Designing a minibinder against carbon monoxide dehydrogenase

The target is carbon monoxide dehydrogenase, possibly a single domain of it. Its binding site is a largely hydrophobic surface bordered by positively charged side chains.

Target sequence: MQFAGQEQVQAPPAVVWAFVQDPQRVAACLPGVQDVQVVGPGELEVTVPLQAGLLRGSLKARVQIVPDEAAGQVHVRIQGGGLGSTLAVNAGANVVDTGDGQTRLDWQGAADLGGPLAKVGGKAMEPRVQSLIARTFRNMSAQIAAGSRLA

Starting binder, a three-helix design of 81 residues: SREEEELEYIEELVRLGEEFIRRGDFPAAGFLAILIHMAVEENADVEDEEFRRRSREALRLARRHVAAYLAWRRRERRRNQ

Computed backbone of the complex, before any changes:
């Protein structure tokens, strides 16, 4: 499935670029993330705890964040799963100077789902994946703007 | 409406979970039960009575799917001793 969107950030591109160099801060913008461990340069392991009645488990994912300031792009790769499902995401964002001390993130990407999720169908899943990604970028925009005011 | 779309999603997950139970794919049914719990929780602020009623029924069914998964998991652990 494919997704795209944009998010306005009330900070100049230089602040955005400084923020994305810290993968722990970027990963903390994922909704529901409870545990983030750095496992290499620009590489993280994230855990989302799950509970459904007496069933307890977790989703684990490896996240790679690769800023490419010369190209004006940030690339993100996510691979993980849990409880019989798999997830692979290849995404990126264009970091665009809109002037007046502001930045726009034009994000796009694709997700490949395996196991039970592959059978739900893209029509049902696409709005949920889109919403999750949009919330992540909205959280990131808020964190960047808050850090800019304090700095 | 957005509420109707959310219910359709939730109820589709229930239907798929029941299909996985019938096929004996209990890990898949367990996973879908988690998605049902998450979707109902994400809409906990919806006050519409029909939405709340159908969401409660979906959770009831999802708990049965969890129970089926846990029973299967106990049987699998015994076979591997």
């Amino acid at each position: 499935m494919q997704f795209a969107g944009q998010e306005q950030v009330q900070a100049p591109p230089a602040v955005v670029w400084a923020f994305v160099q810290d993968p722990q801060r970027v990963a903390a913008c994922l909704p529901g993330v409870q545990d983030v461990q750095v496992v290499g340069p620009g590489e993280l392991e994230v855990t989302v705890p799950l509970q459904a009645g007496l069933l307890r488990g977790s989703l684990k994912a490896r996240v790679q964040i690769v800023p490419d300031e010369a190209a004006g792009q940030v690339h993100v790769r996510i691979q993980g799963g849990g409880l019989g499902s798999t997830l692979a995401v290849n995404a990126g964002a264009n970091v665009v100077d809109t002037g007046d001390g502001q930045t726009r993130l034009d994000w796009q990407g694709a997700a490949d789902l395996g196991g039970p999720l592959a059978k739900v169908g893209g029509k049902a899943m696409e709005p949920r994946v889109q919403s999750l990604i949009a919330r992540t970028f909205r959280n990131m925009s808020a964190q960047i703007a808050a850090g800019s005011r304090l700095a | 409406s957005r509420e109707e779309e959310e219910l359709e999603y939730i109820e589709e997950l229930v239907r798929l979970g029941e299909e996985f139970i019938r096929r004996g794919d209990f890990p898949a049914a367990g996973f879908l039960a988690i998605l049902i719990h998450m979707a109902v929780e994400e809409n906990a602020d919806v006050e519409d009575e029909e939405f709340r009623r159908r969401s409660r029924e979906a959770l009831r069914l999802a708990r049965r799917h969890v129970a089926a998964y846990l029973a299967w998991r106990r049987r699998e652990r015994r076979r591997n001793q």

On one side of the site, the target's strands and loops supply Leu50 through Leu55, Leu83 and Ser85. On the other, its helices present nonpolar Pro116, Leu117, Val120, Ala124, Met125 and Pro127, along with basic Lys119, Arg128 and Arg135.

Every structure and effect described here is predicted, and none rests on a binding measurement. Each step makes one mutation in the parent sequence, meaning the best design up to that point.

1. What does F31M do in the binder's second helix? Phe31 lies against the target's Leu83, Ser85, Pro116 and Leu117. The mutation is predicted to strengthen binding, and it joins the parent sequence. Met31 keeps only Pro116 and Leu117, so the benefit may come from a flexible chain fitting more comfortably than a rigid ring.

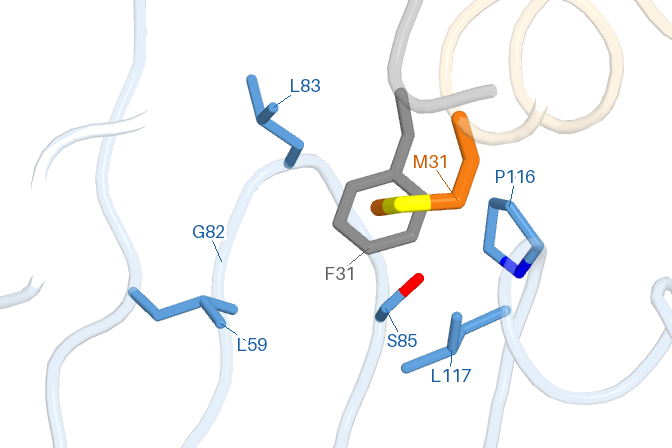
F31M, with the old side chain in gray, the new one in orange and target residues, including Leu83, Ser85, Pro116 and Leu117, in blue. These views use one predicted model apiece and draw its polar contacts as dashes; a bond that most other predictions lack is treated as absent in the text.

2. How does F20N, in the first helix, affect the interface? Phe20 rests against the target's Lys119. Asparagine is expected to reduce affinity, so the parent sequence stands. Asn20 finds no lasting partner on the target, probably because it is too short and polar to cover the hydrocarbon stem of the lysine.

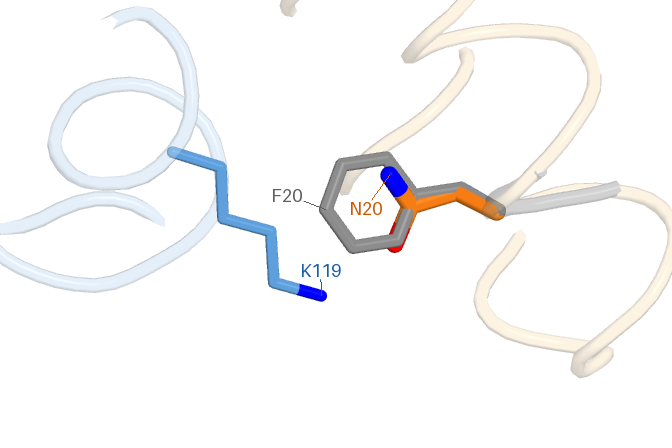
F20N near target Lys119, with the old binder overlaid on the new pose.

3. What if F20D places a negative charge there? The ring being replaced is again the one touching target Lys119. This mutation is predicted to weaken binding and is dropped. Asp20 does form a salt bridge with Lys119, but among other shifts, binder Arg23 comes close to that same positive charge and binder Leu32 leaves target Val120. The charge pair apparently cannot make up for the lost ring.

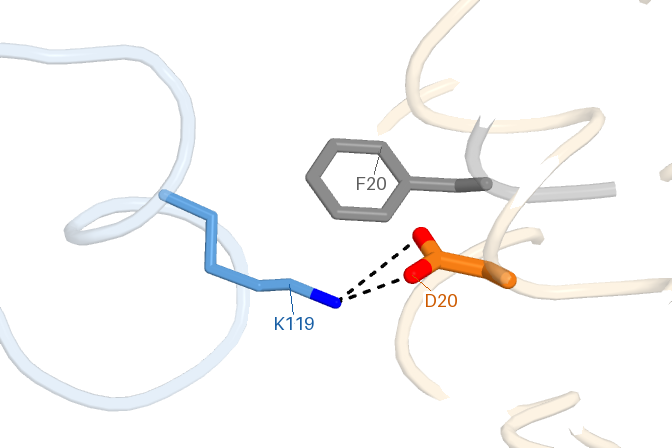
F20D beside target Lys119.

4. What comes of D25Y, in the loop after the first helix? Asp25 touches target Lys119 and forms a salt bridge with it. The expected result is reduced affinity, and aspartate stays. Tyr25 holds no steady contact, and although binder Pro27 and Tyr69 reach target Leu83, contacts with target Pro116 and Val120 are lost. Removing the charge pair is the likely cost.

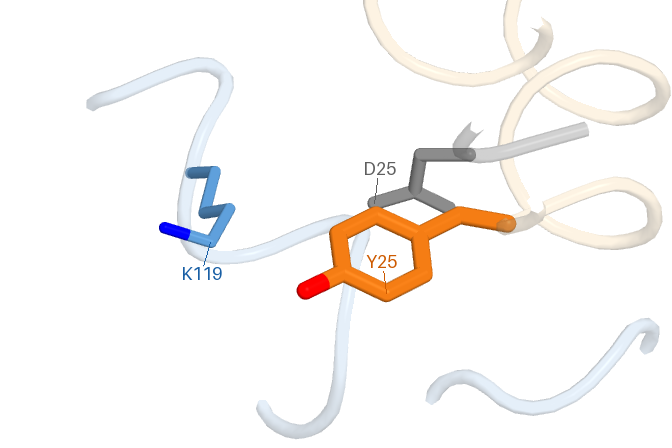
D25Y shown with target Lys119.

5. Does H37Y make a difference in the second helix? His37 sits against target Ala52. Predicted binding is about the same, and the mutation is not kept. Tyr37 touches both Ala52 and neighboring Gly53, while binder Glu42 loses its salt bridges to target Arg128 and Arg135. The gain and the losses may offset each other.

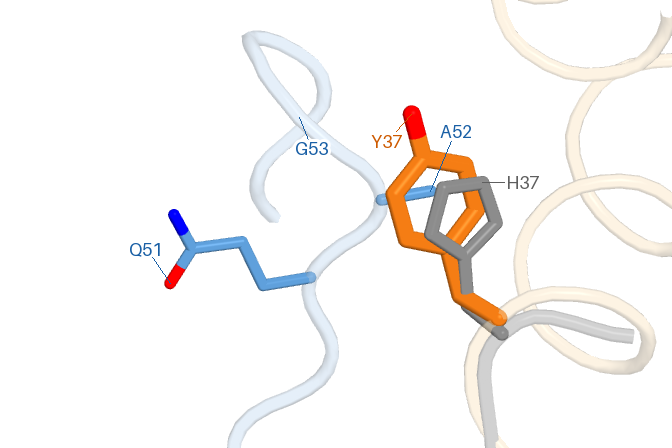
H37Y alongside target Gln51, Ala52 and Gly53.

6. How does the first helix respond to Y9Q? Tyr9 leans on the target's Ala124 and Arg128. Glutamine is expected to enhance affinity and is carried forward. Gln9 meets target Pro127 and hydrogen-bonds to Arg128, while binder Leu35, Ala39 and Glu42 gain contacts with target Met125, Arg128 and Ser131, respectively. The slimmer side chain plausibly supplies a directed bond while letting the second helix settle closer.

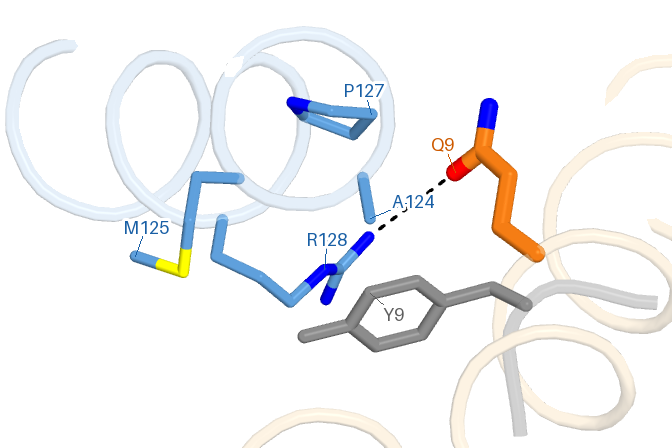
Y9Q among target Ala124, Met125, Pro127 and Arg128.

7. What is the effect of I34A? From the second helix, Ile34 reaches Leu50 and Leu55 on the target's strands. The mutation is predicted to weaken binding greatly, so isoleucine remains. Ala34 touches only Leu50, and binder Glu42 loses its hydrogen bond to target Ser131. A lone methyl group probably leaves this hydrophobic patch underfilled.

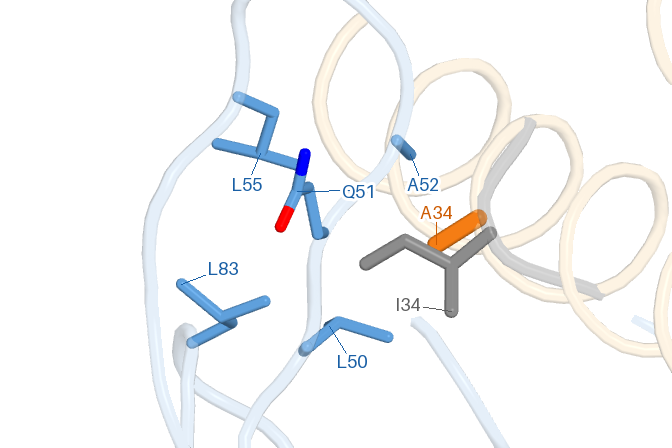
I34A facing target Leu50, Gln51, Ala52, Leu55 and Leu83.

8. Where does L16N lead? Leu16, in the first helix, only grazes target Val120 and Ala124. Asparagine is expected to reduce affinity and is set aside. Asn16 has no stable target contact, and binder Leu35 and Glu42 lose contacts, although binder Glu12 gains a salt bridge to target Lys123. The leucine may serve mainly to support the residues around it.

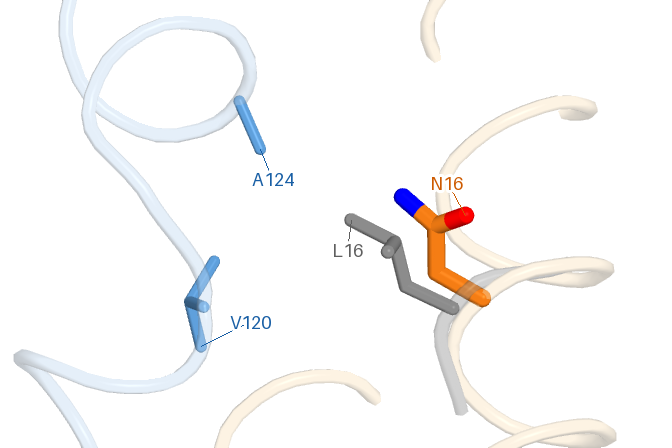
L16N near target Val120 and Ala124.

9. How does F20E fare? In the current parent sequence, Phe20 still lies along target Lys119. Glutamate is predicted to weaken binding sharply, and the ring is retained. Despite its complementary charge, Glu20 makes no persistent contact with the target. Together with asparagine and aspartate, it suggests that this position needs nonpolar surface more than a polar partner for the lysine.

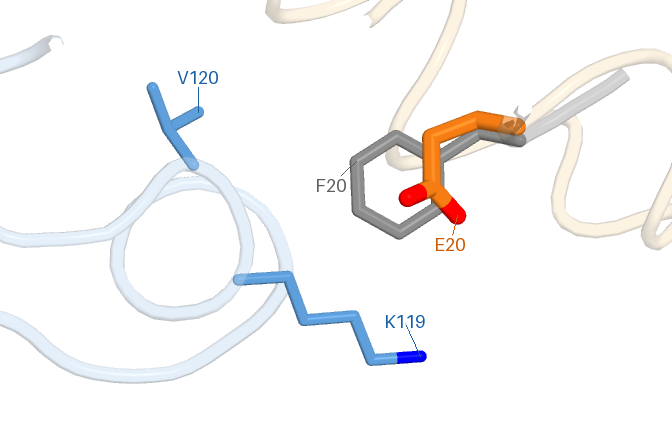
F20E with target Lys119 and Val120.

10. What happens with L32K in the second helix? Leu32 contacts target Val120. A large reduction in affinity is expected, which leaves the parent sequence as it is. Lys32 also contacts Val120, so the contacts alone do not explain the drop. One possibility is the cost of partly burying a positive charge near target Lys119.

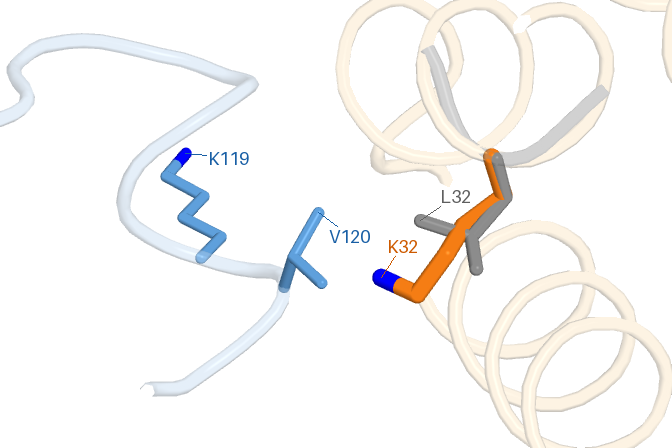
L32K next to target Lys119 and Val120.

11. What does M31F do now that the binder carries Gln9? Met31 touches target Leu117 in this parent sequence. Restoring phenylalanine is predicted to weaken binding, so methionine stays. Phe31 spreads across target Leu50, Leu83, Ser85, Pro116 and Leu117, but binder Leu35 loses its hold on Leu117. The ring may crowd this spot, which would agree with the first step: touching more of the target need not mean fitting it better.

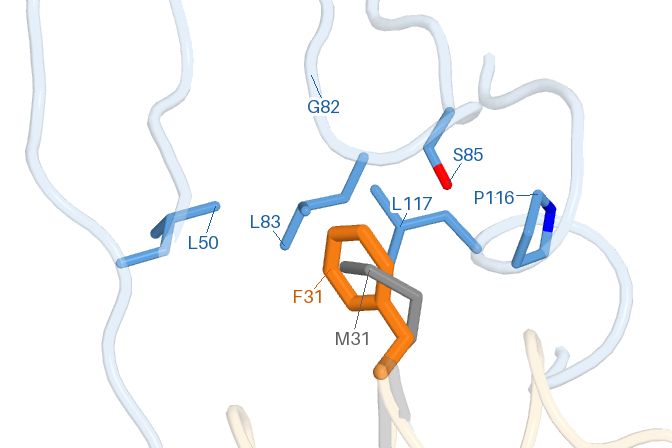
M31F amid target Leu50, Leu83, Ser85, Pro116 and Leu117.

12. And what about M31I? The starting point is again methionine against target Leu117. Expected affinity hardly moves, and the parent sequence keeps Met31. Ile31 touches target Leu83 as well as Leu117, while binder Leu35 parts from Leu117. The position seems to accept either aliphatic side chain more readily than the aromatic one.

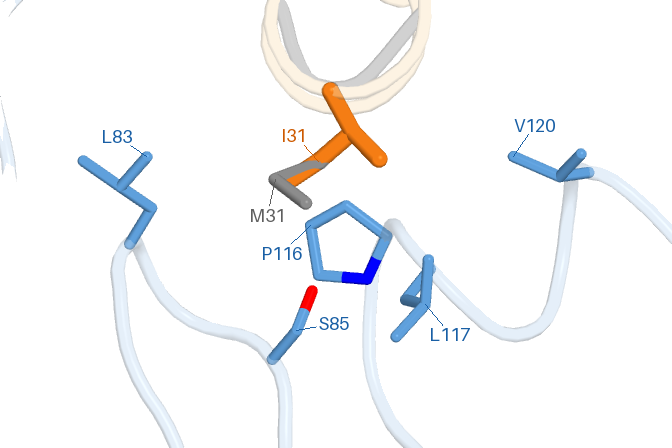
M31I with target Leu83, Ser85, Pro116, Leu117 and Val120.

13. How does the binder's loop take D25S? Asp25 is salt-bridged to target Lys119. Serine is predicted to weaken binding substantially and is not adopted. Ser25 has no steady partner, binder Phe20 separates from Lys119, and binder Leu32 and Leu35 leave target Val120. New contacts with target Pro116 and Leu83 evidently do not compensate. As with tyrosine, the result suggests that the salt bridge helps position this end of the binder.

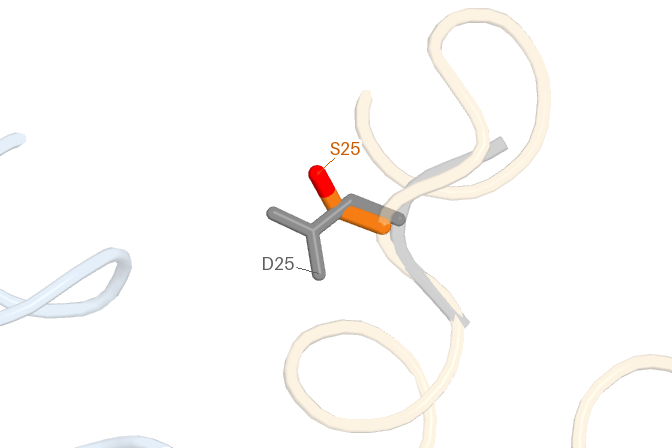
D25S, with the old binder overlaid on the new pose and no target residue near enough to be drawn.

14. What follows from L32A? Leu32 sits against target Val120. The mutation is expected to enhance affinity, and it enters the parent sequence. Ala32 only brushes Val120, but binder Phe20 and Met31 now reach that valine and binder Ile34 meets target Gln51, while binder Ala39 and Glu42 give up contacts. Less bulk at this position probably lets its neighbors close around the valine.

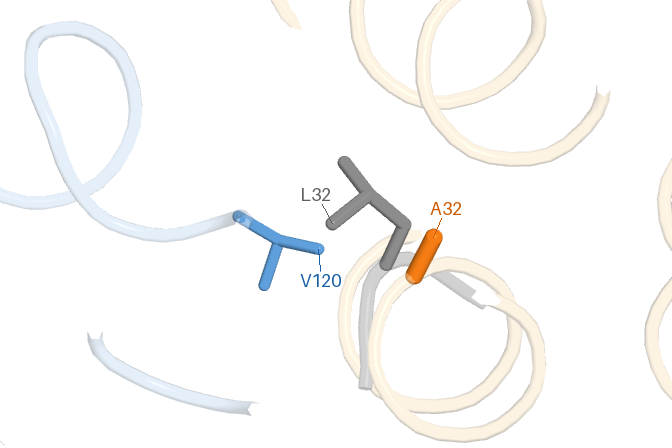
L32A opposite target Val120.

15. What does the charge reversal E42R bring? Glu42, in the second helix, now has only a faint contact with target Arg135. Arginine is predicted to weaken binding, so glutamate is retained. Arg42 lies near target Arg128, and the salt bridge between Arg128 and binder Glu6 disappears. Repulsion at this basic edge of the site is the likely cause.

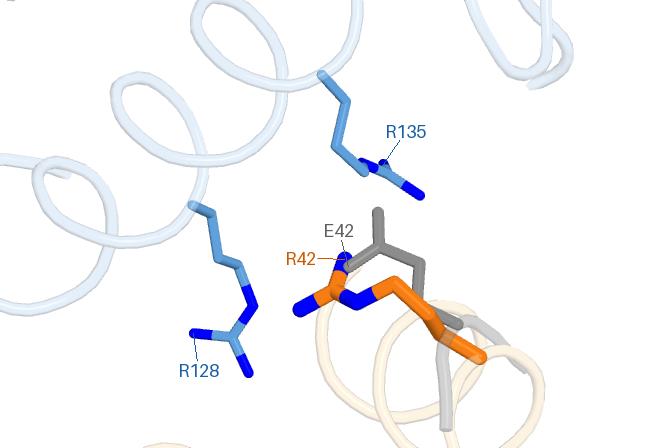
E42R near target Arg128 and Arg135.

16. How does E6H play out early in the first helix? Glu6 forms a salt bridge with target Arg128. Binding is predicted to stay roughly level, and the parent sequence is unchanged. His6 makes no lasting target contact, which suggests that the bridge contributes little, as is common for charge pairs exposed to water.

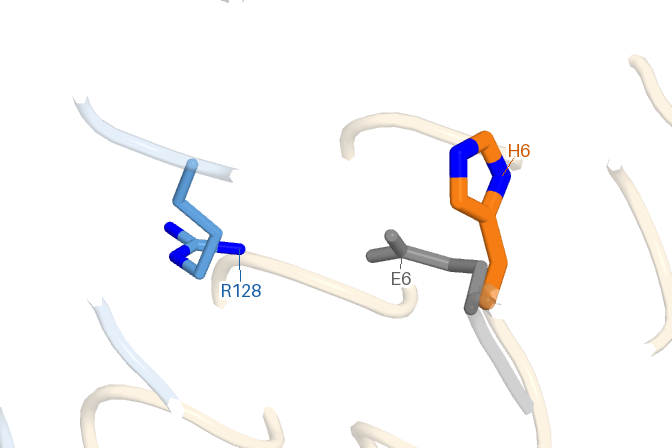
E6H shown with target Arg128.

17. What results from A32V? Ala32 is in slight contact with target Val120. Valine is expected to leave affinity much as it is, and alanine stays. Val32 likewise just skims Val120. Binder Ala39 and Glu42 recover contacts with target Arg128, Ser131 and Arg135, while binder Met31 loses target Pro116 and Val120. The two small side chains appear to support different but comparable fits.

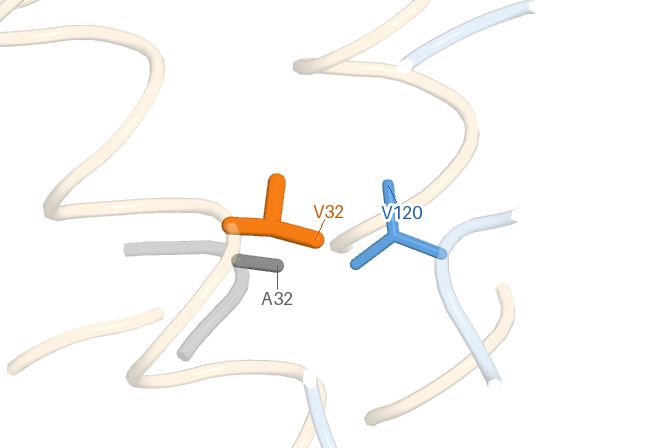
A32V beside target Val120.

The best design overall is the one from step 14, which carries Y9Q, F31M and L32A. Its modelled interface is confident, and it is predicted to bind far more strongly than the starting design.

Final sequence: SREEEELEQIEELVRLGEEFIRRGDFPAAGMAAILIHMAVEENADVEDEEFRRRSREALRLARRHVAAYLAWRRRERRRNQ

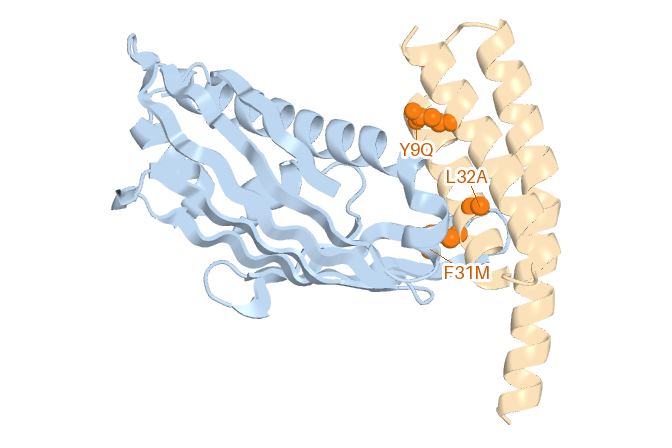
The whole final complex, with the target in pale blue, the binder in pale orange and the side chains that differ from the start as orange spheres.

What does this target want from a binder? The predictions favor a hydrophobic second helix with carefully sized side chains. Binder Ile34 supplies bulk against target Leu50 and Leu55, and binder Leu35 covers target Leu117, Val120 and Met125. Binder position 31 does best with an aliphatic residue, methionine or isoleucine, against target Leu117, and position 32 with a small one, alanine or valine, opposite target Val120.

Around that center, the predictions favor holding target Lys119 with both the ring of binder Phe20 and the charge of binder Asp25. They also favor a hydrogen-bonding glutamine at binder position 9, facing target Arg128, and a supporting leucine at binder position 16. Binder positions 6 and 37 tolerate the mutations tried.

The binder changes they disfavor are polar replacements at 16 or 20, loss of the acid at 25, phenylalanine at 31, truncation at 34, and positive charge at 32 or 42.